Scientist: A tryptophan on a helix stands out at this site on the head-tail connector protein from Xanthobacteraceae. Our binder is a nanobody, and both chains are numbered sequentially, with no antibody scheme.

The target is: MNTSDILPLADLKADLRIDFDDDDTLLGGKLEAARRHVEAWCGPLEDFADGVPADLIEAMKLLAGHLYENREATYAGQGEVTEVPFGFHDLIGPYRKWEF

The starting nanobody is: QVQLVESGGALVQPGGSLRLSCAASGFTFSYDIMRWYRQAPGKEREWVAGIDLEIGFRSYEDSVEGRFTISRDDARNTVYLQMNSLKPEDTAVYYCTKFSFDFETEEPENYWGQGTQVTVSS

How do they meet?

Colleague: Every structure and binding effect here is computed, and none is measured. That tryptophan, target Trp41, touches binder Ile33 in CDR1 and Asp52, Phe57 and Ser59 in CDR2. CDR2 also reaches target His37 and a hydrophobic patch including Leu63, Val84 and Phe88. CDR3 meets target Arg36, Ala40 and Phe100, while the framework meets target Trp98.

Scientist: What happens with I55L/S100T, in CDR2 and CDR3?

Colleague: The pair is predicted to be deleterious. Binder Ile55 lies against target His37, Leu63 and Val84 and shares a backbone hydrogen bond with Val84, whereas binder Ser100 has no lasting contact. The variant cannot be placed reliably, so neither edit can be singled out.

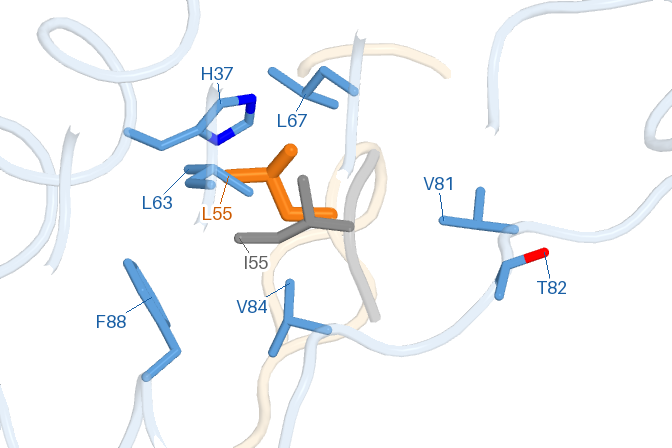
I55L is overlaid on the earlier pose near target His37, Leu63 and Val84, with the old side chain gray, the new orange and target residues blue. In every panel, a dashed line is a polar contact in that particular model; some don't hold up in repeat predictions, and the text doesn't count them.

Scientist: And E54D/R58T, both in CDR2?

Colleague: That is expected to be a weaker binder. Binder Glu54 and Arg58 form salt bridges with target Arg36 and Glu83, respectively. Shortening one and removing the other's charge could disrupt both, though the variant's pose is uncertain.

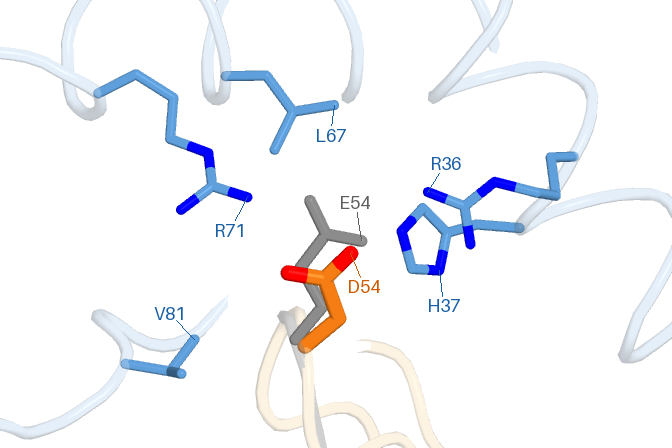
E54D is overlaid on the earlier pose near target Arg36 and His37.

Scientist: What about P108W in CDR3?

Colleague: It is predicted to be beneficial and becomes the current lead. The proline makes no consistent contact, while tryptophan reaches target Ala40. Alanine's small side chain probably leaves room for a broad ring to lie against the helix.

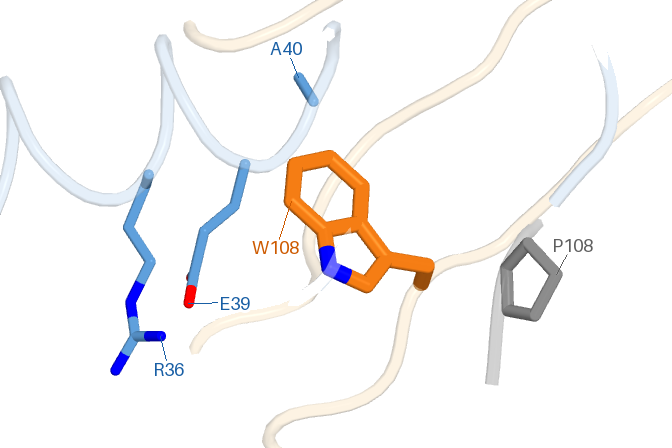
P108W is shown with target Arg36, Glu39 and Ala40.

Scientist: How does I33D/D52Y, in CDR1 and CDR2, fare?

Colleague: A much weaker binder is expected. Binder Ile33 rests on target Ala40 and Trp41, and binder Asp52 hydrogen-bonds to target His37 and Trp41. No dependable pose emerges afterward. A charge against nonpolar surface, or a bulky ring replacing a compact acceptor, could be responsible.

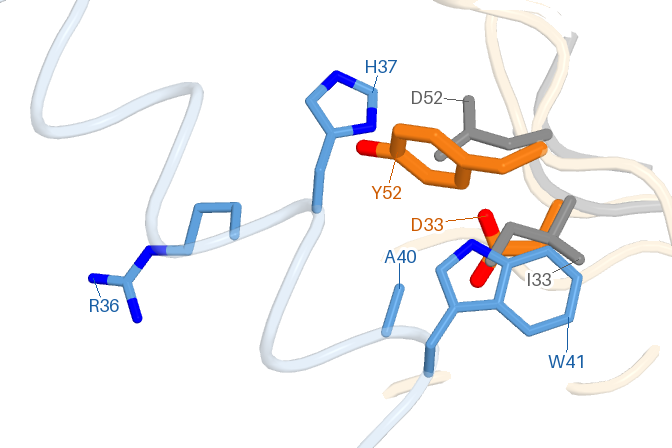
I33D/D52Y is overlaid on the earlier pose near target His37, Ala40 and Trp41.

Scientist: What does F99L/F103Y do in CDR3?

Colleague: This step is predicted to be beneficial, and both edits join the current lead. Binder Leu99 keeps the phenylalanine's contacts with target Ala40 and Phe100. Binder Phe103 has no steady partner by now, but tyrosine there meets target Glu32 and Arg36, polar neighbors that may suit its hydroxyl. Binder Trp108 also gains target Phe100. The credit cannot be divided between the edits.

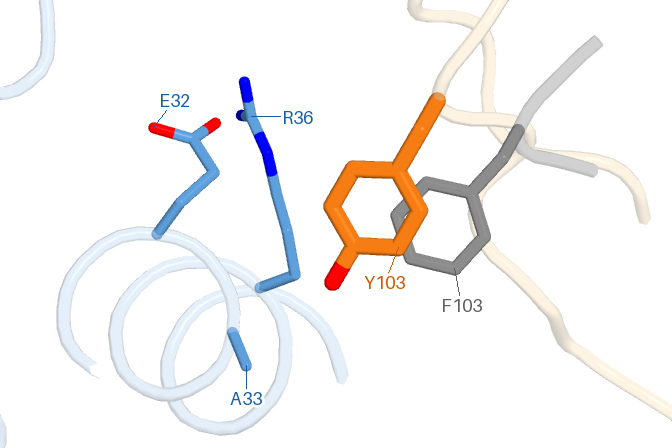
F103Y is shown with target Glu32, Ala33 and Arg36.

Scientist: And I33W in CDR1?

Colleague: It is expected to be a weaker binder. Tryptophan touches target Ala40 and Trp41 as isoleucine does, but binder Asp52 loses its packing with target Trp41, and binder Ile55 its backbone bond to target Val84. The extra bulk may displace CDR2.

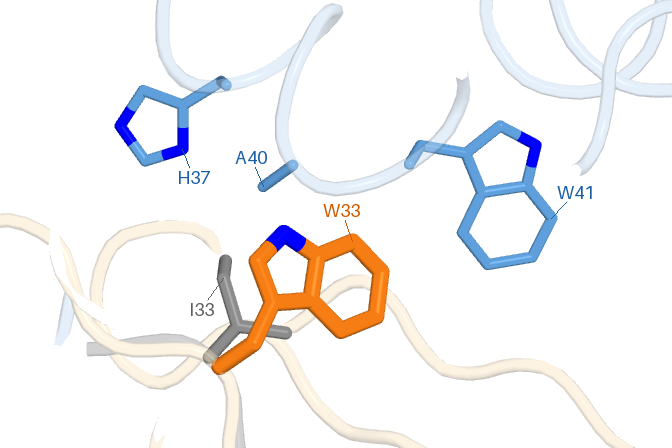
I33W is shown with target His37, Ala40 and Trp41.

Scientist: What comes of G56N in CDR2?

Colleague: The edit is predicted to be neutral and is not kept. Glycine only grazes target Val81 and Glu83, while asparagine contacts both and hydrogen-bonds to Glu83. That bond may merely repay the cost of shedding water.

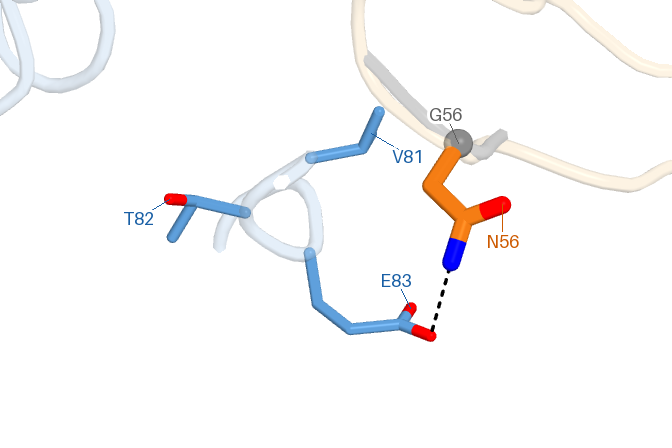
G56N is shown with target Val81, Thr82 and Glu83.

Scientist: How about E54D/I55L?

Colleague: Together they are predicted to be deleterious. Binder Glu54 hydrogen-bonds to target His37, but the shorter aspartate finds no stable partner. Binder Leu55 keeps target His37 and Leu63 and adds Leu67, yet loses Phe88 and Val84, backbone bond included. The salt bridge from binder Arg58 to target Glu83 also goes, suggesting a wider loosening of CDR2.

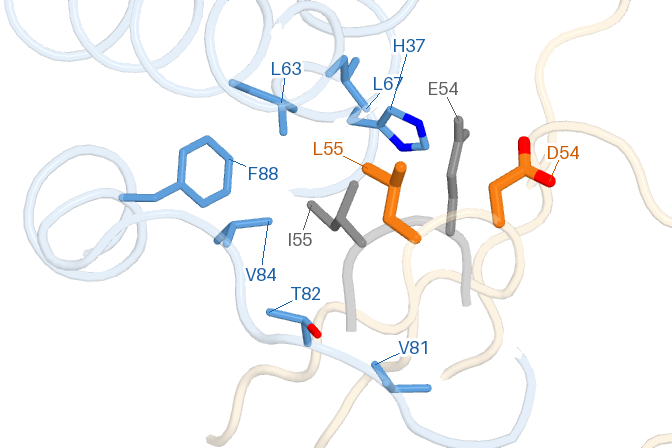
E54D/I55L is shown with target His37, Leu63, Leu67, Val84 and Phe88.

Scientist: And I55L/L99I, spanning CDR2 and CDR3?

Colleague: The variant is expected to be a weaker binder. Each edit only moves a side-chain branch, but binder residue 55 loses target Phe88 and the backbone bond to Val84, while binder residue 99 keeps target Phe100 and loses Ala40. Binder Arg58 loses its salt bridge too. Shape seems to matter even at equal size.

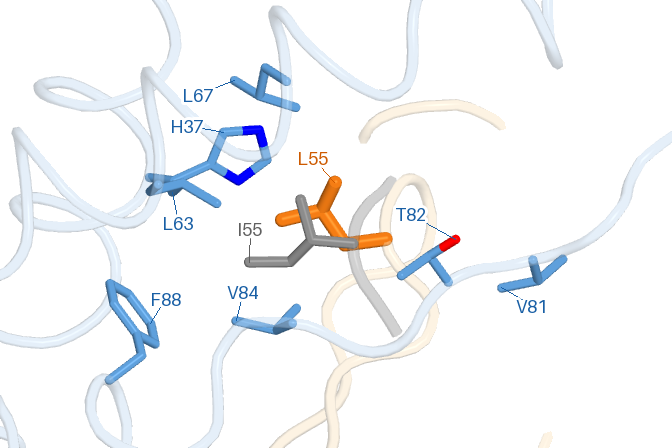
I55L is shown with target His37, Leu63, Val84 and Phe88.

Scientist: What follows from E106D in CDR3?

Colleague: It is predicted to be neutral, so the current lead stands. Glutamate has no regular contact, and aspartate just brushes target Arg36. Keeping the same charge at the periphery plausibly changes little.

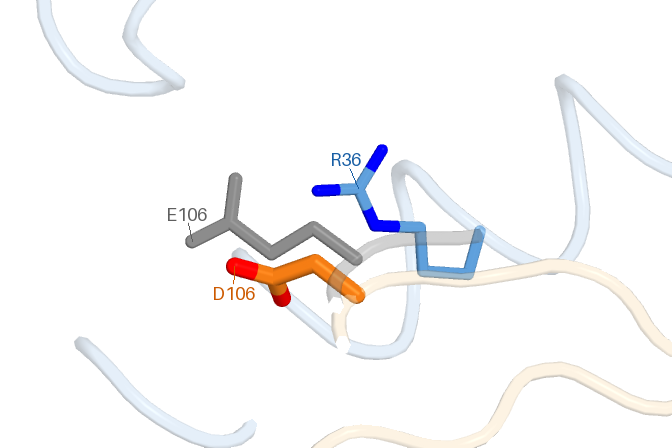
E106D is shown with target Arg36.

Scientist: What about Y31F/D52L, in CDR1 and CDR2?

Colleague: This step is predicted to be deleterious. Binder residue 31 goes from skimming target Tyr75 to lying against target His37. Binder Leu52 still touches that histidine, but lacks aspartate's hydrogen bond to it and its packing with target Trp41. Losing the polar partner may outweigh the new contacts, which include binder Trp47 on target Trp41.

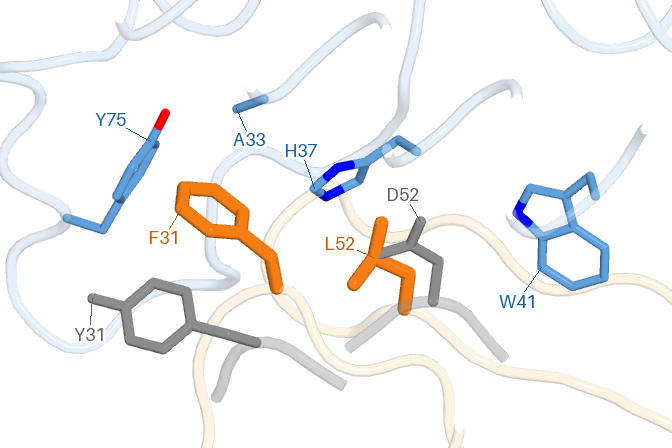
Y31F/D52L is shown with target His37, Trp41 and Tyr75.

Scientist: How does E54D/W108Y compare?

Colleague: It is expected to be a weaker binder. Binder Tyr108 hydrogen-bonds to target Glu39 and the Arg36 backbone, but gives up tryptophan's packing against target Arg36 and Ala40. Binder Asp54 touches target His37 without glutamate's hydrogen bond, and binder Ile55 loses its backbone bond. The new bonds apparently fail to cover these losses.

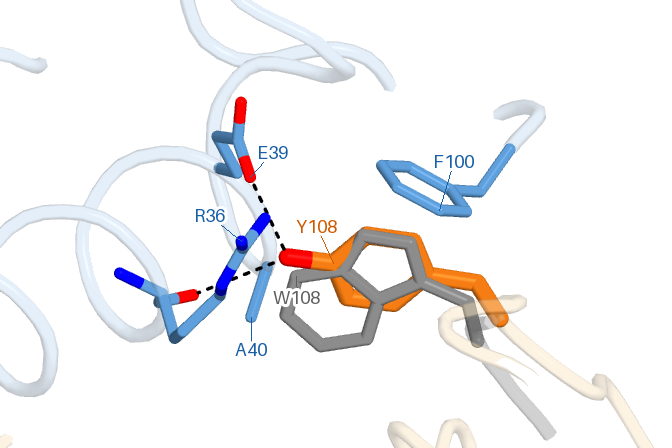
W108Y is shown with target Arg36, Glu39, Ala40 and Phe100.

Scientist: And G56N/D102S, in CDR2 and CDR3?

Colleague: The combination is predicted to be neutral and is left behind. Binder Asn56 again touches target Val81 and bonds to Glu83, while binder residue 102 stays unengaged. Possibly offsetting the gain, binder Arg58 loses its salt bridge and binder Tyr103 its contact with target Glu32.

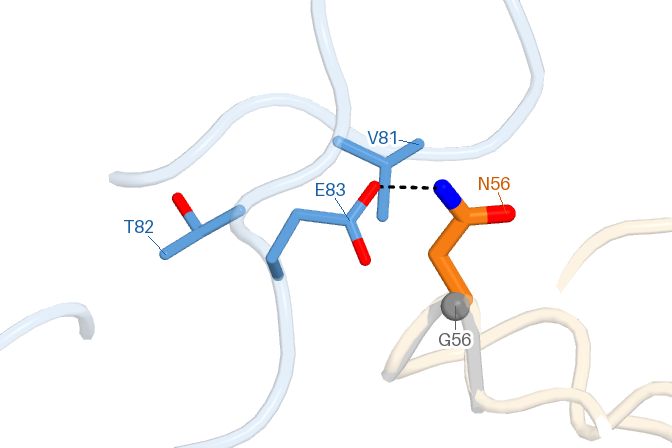
G56N is shown beside target Val81, Thr82 and Glu83.

Scientist: What does I33L do?

Colleague: A neutral effect is predicted, and isoleucine stays. Leucine covers the same target residues, Ala40 and Trp41, which may be what matters most here. Binder Tyr37 gains packing with target Trp98, while binder Arg35, Ile55 and Arg58 each lose a polar link with no evident net cost.

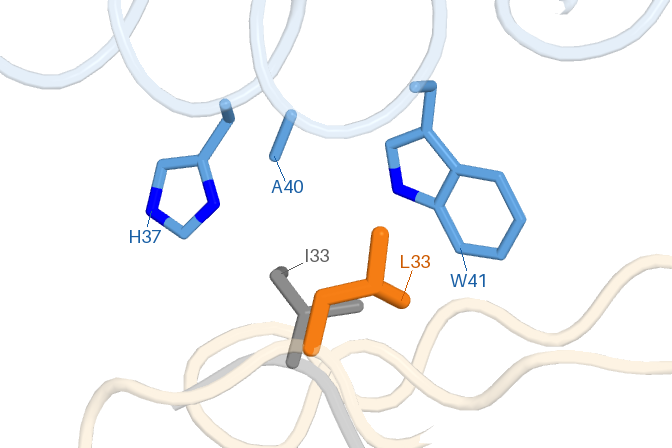
I33L is shown with target His37, Ala40 and Trp41.

Scientist: How about E54G/I55L?

Colleague: This is expected to be a stronger binder and becomes the current lead. Glycine gives up the hydrogen bond to target His37, and the pose shifts. Binder residue 55 leaves target His37 and Val84 and now sits against Leu63, Phe88 and His89. Binder Tyr31 gains target His66 and Leu67, hydrogen-bonding to the histidine, while binder Phe57 leaves target Val84, Phe88 and Ile92. Since the earlier pairings with I55L lose ground, glycine's flexibility may be what lets leucine settle, though neither edit is tested alone.

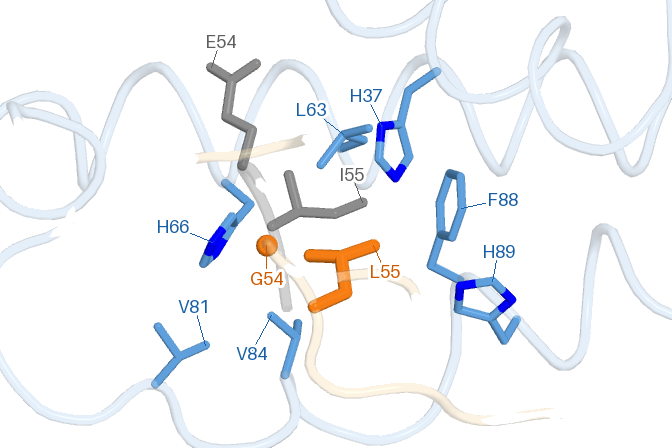
E54G/I55L is shown with target His37, Leu63, Phe88 and His89.

Scientist: And L55F?

Colleague: It is predicted to be strongly deleterious. The ring keeps target Leu63 but trades Phe88 and His89 for His37 and Val84. Binder Tyr31 loses target His66, and binder Asp52 loses a hydrogen bond to target His89. Phenylalanine seems too large for the shifted arrangement.

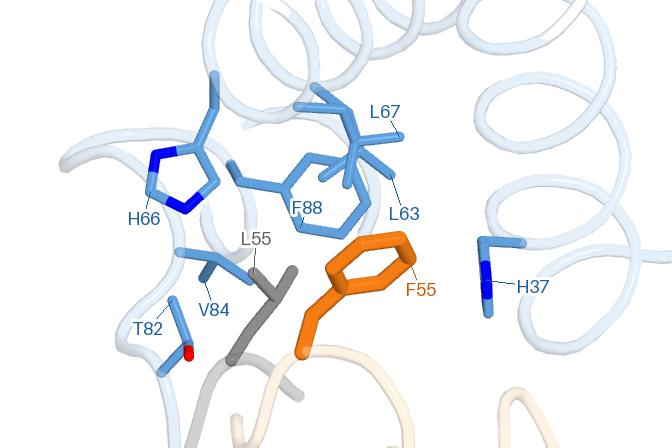
L55F is shown with target His37, Leu63, Val84 and Phe88.

Scientist: What happens with F29L in CDR1?

Colleague: A weaker binder is expected. Neither side chain holds a target contact, so direct contacts do not explain it. Binder Tyr31 does lose its packing with target His66, hinting that binder Phe29 supports the loop's shape.

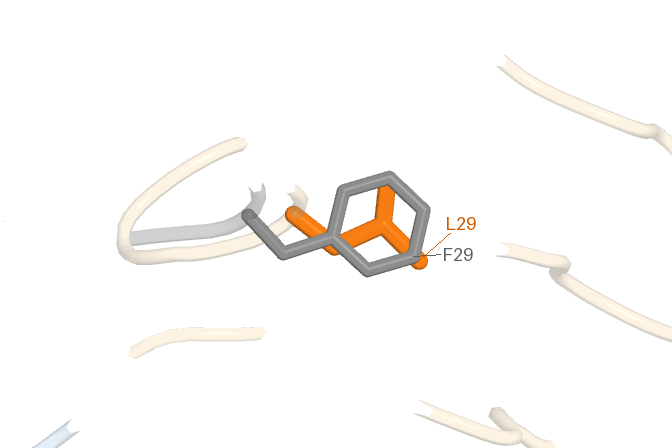
F29L is shown with no target residue near enough to draw.

Scientist: What about G56N/L99I?

Colleague: The pair is predicted to be beneficial and enters the current lead. Binder residue 56 goes from grazing target Glu83 to resting on Val81. Binder Ile99 keeps target Phe100 but loses Ala40, and binder Phe57 leaves target Trp41. These contacts do not readily explain the gain. Earlier steps containing either edit bring no improvement, so the shifted pose may matter.

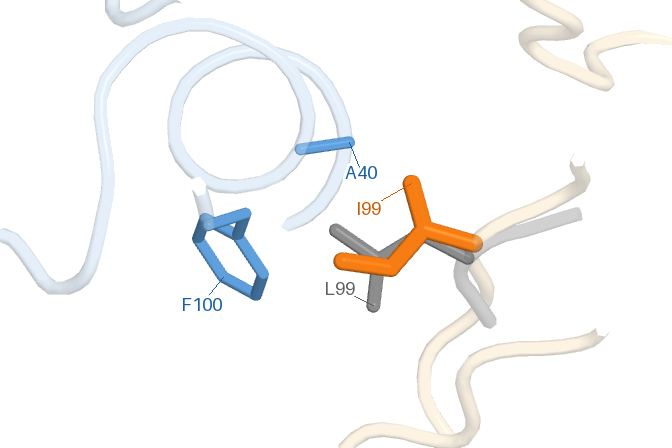
L99I is shown with target Ala40 and Phe100.

Scientist: And G50Q/F57T in CDR2?

Colleague: That is expected to be a far weaker binder. Binder Gly50 lies just within reach of target Trp41, and binder Phe57 rests on target His89 and Arg96. Glutamine may crowd the tryptophan, and threonine removes an aromatic face, but without a reliable pose both explanations are tentative.

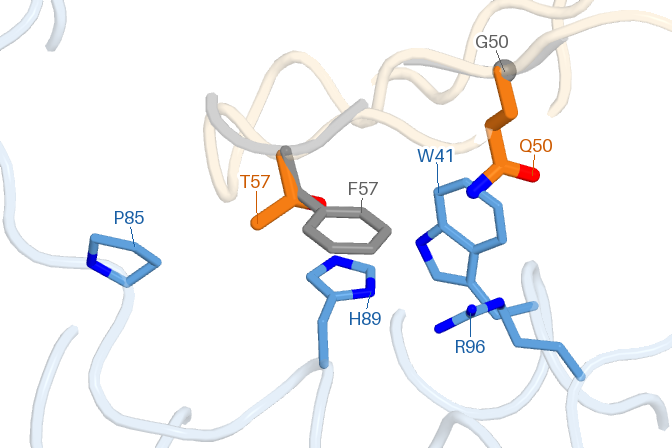
G50Q/F57T is overlaid on the earlier pose near target Trp41, His89 and Arg96.

Scientist: Which design comes out best overall?

Colleague: The one carrying E54G/I55L/G56N/F99I/F103Y/P108W. It is expected to be a much stronger binder than the start, and its interface is modelled with confidence.

Its sequence is: QVQLVESGGALVQPGGSLRLSCAASGFTFSYDIMRWYRQAPGKEREWVAGIDLGLNFRSYEDSVEGRFTISRDDARNTVYLQMNSLKPEDTAVYYCTKISFDYETEEWENYWGQGTQVTVSS

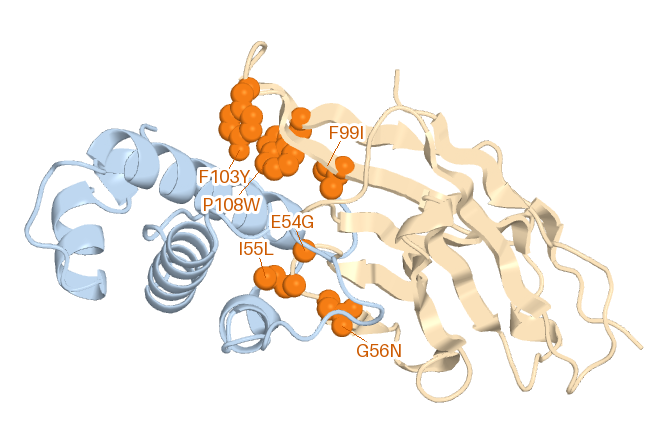
The final complex has the target pale blue and the binder pale orange, with side chains that differ from the start as orange spheres.

Scientist: So what does this target want from a binder?

Colleague: Around target His37, Ala40 and Trp41, the predictions favor a medium aliphatic side chain at binder position 33, either isoleucine or leucine. Beside it they favor aspartate at 52, which hydrogen-bonds to target His37, Trp41 and His89. Binder Leu55, paired with Gly54, suits target Leu63 and Phe88, in a pose where binder Tyr31 bonds to target His66 and binder Phe57 covers target His89 and Arg96.

In CDR3 they favor tryptophan at 108, the one gain traced to a single edit, spanning target Arg36, Glu39, Ala40 and Phe100. Binder Tyr103 near target Glu32 and Arg36, an aliphatic residue at binder 99 against target Phe100, and CDR2's Asn56 on target Val81 have support only from paired edits.

They disfavor aromatic bulk at binder 33 or 55, and leucine in place of binder Phe29. Every combination that replaces binder Asp52 or Phe57, or puts aspartate at 33 or 54, is also predicted to be deleterious. Added hydrogen bonds are no guarantee of a predicted gain, so judge each side chain by its fit and by the neighboring contacts it preserves.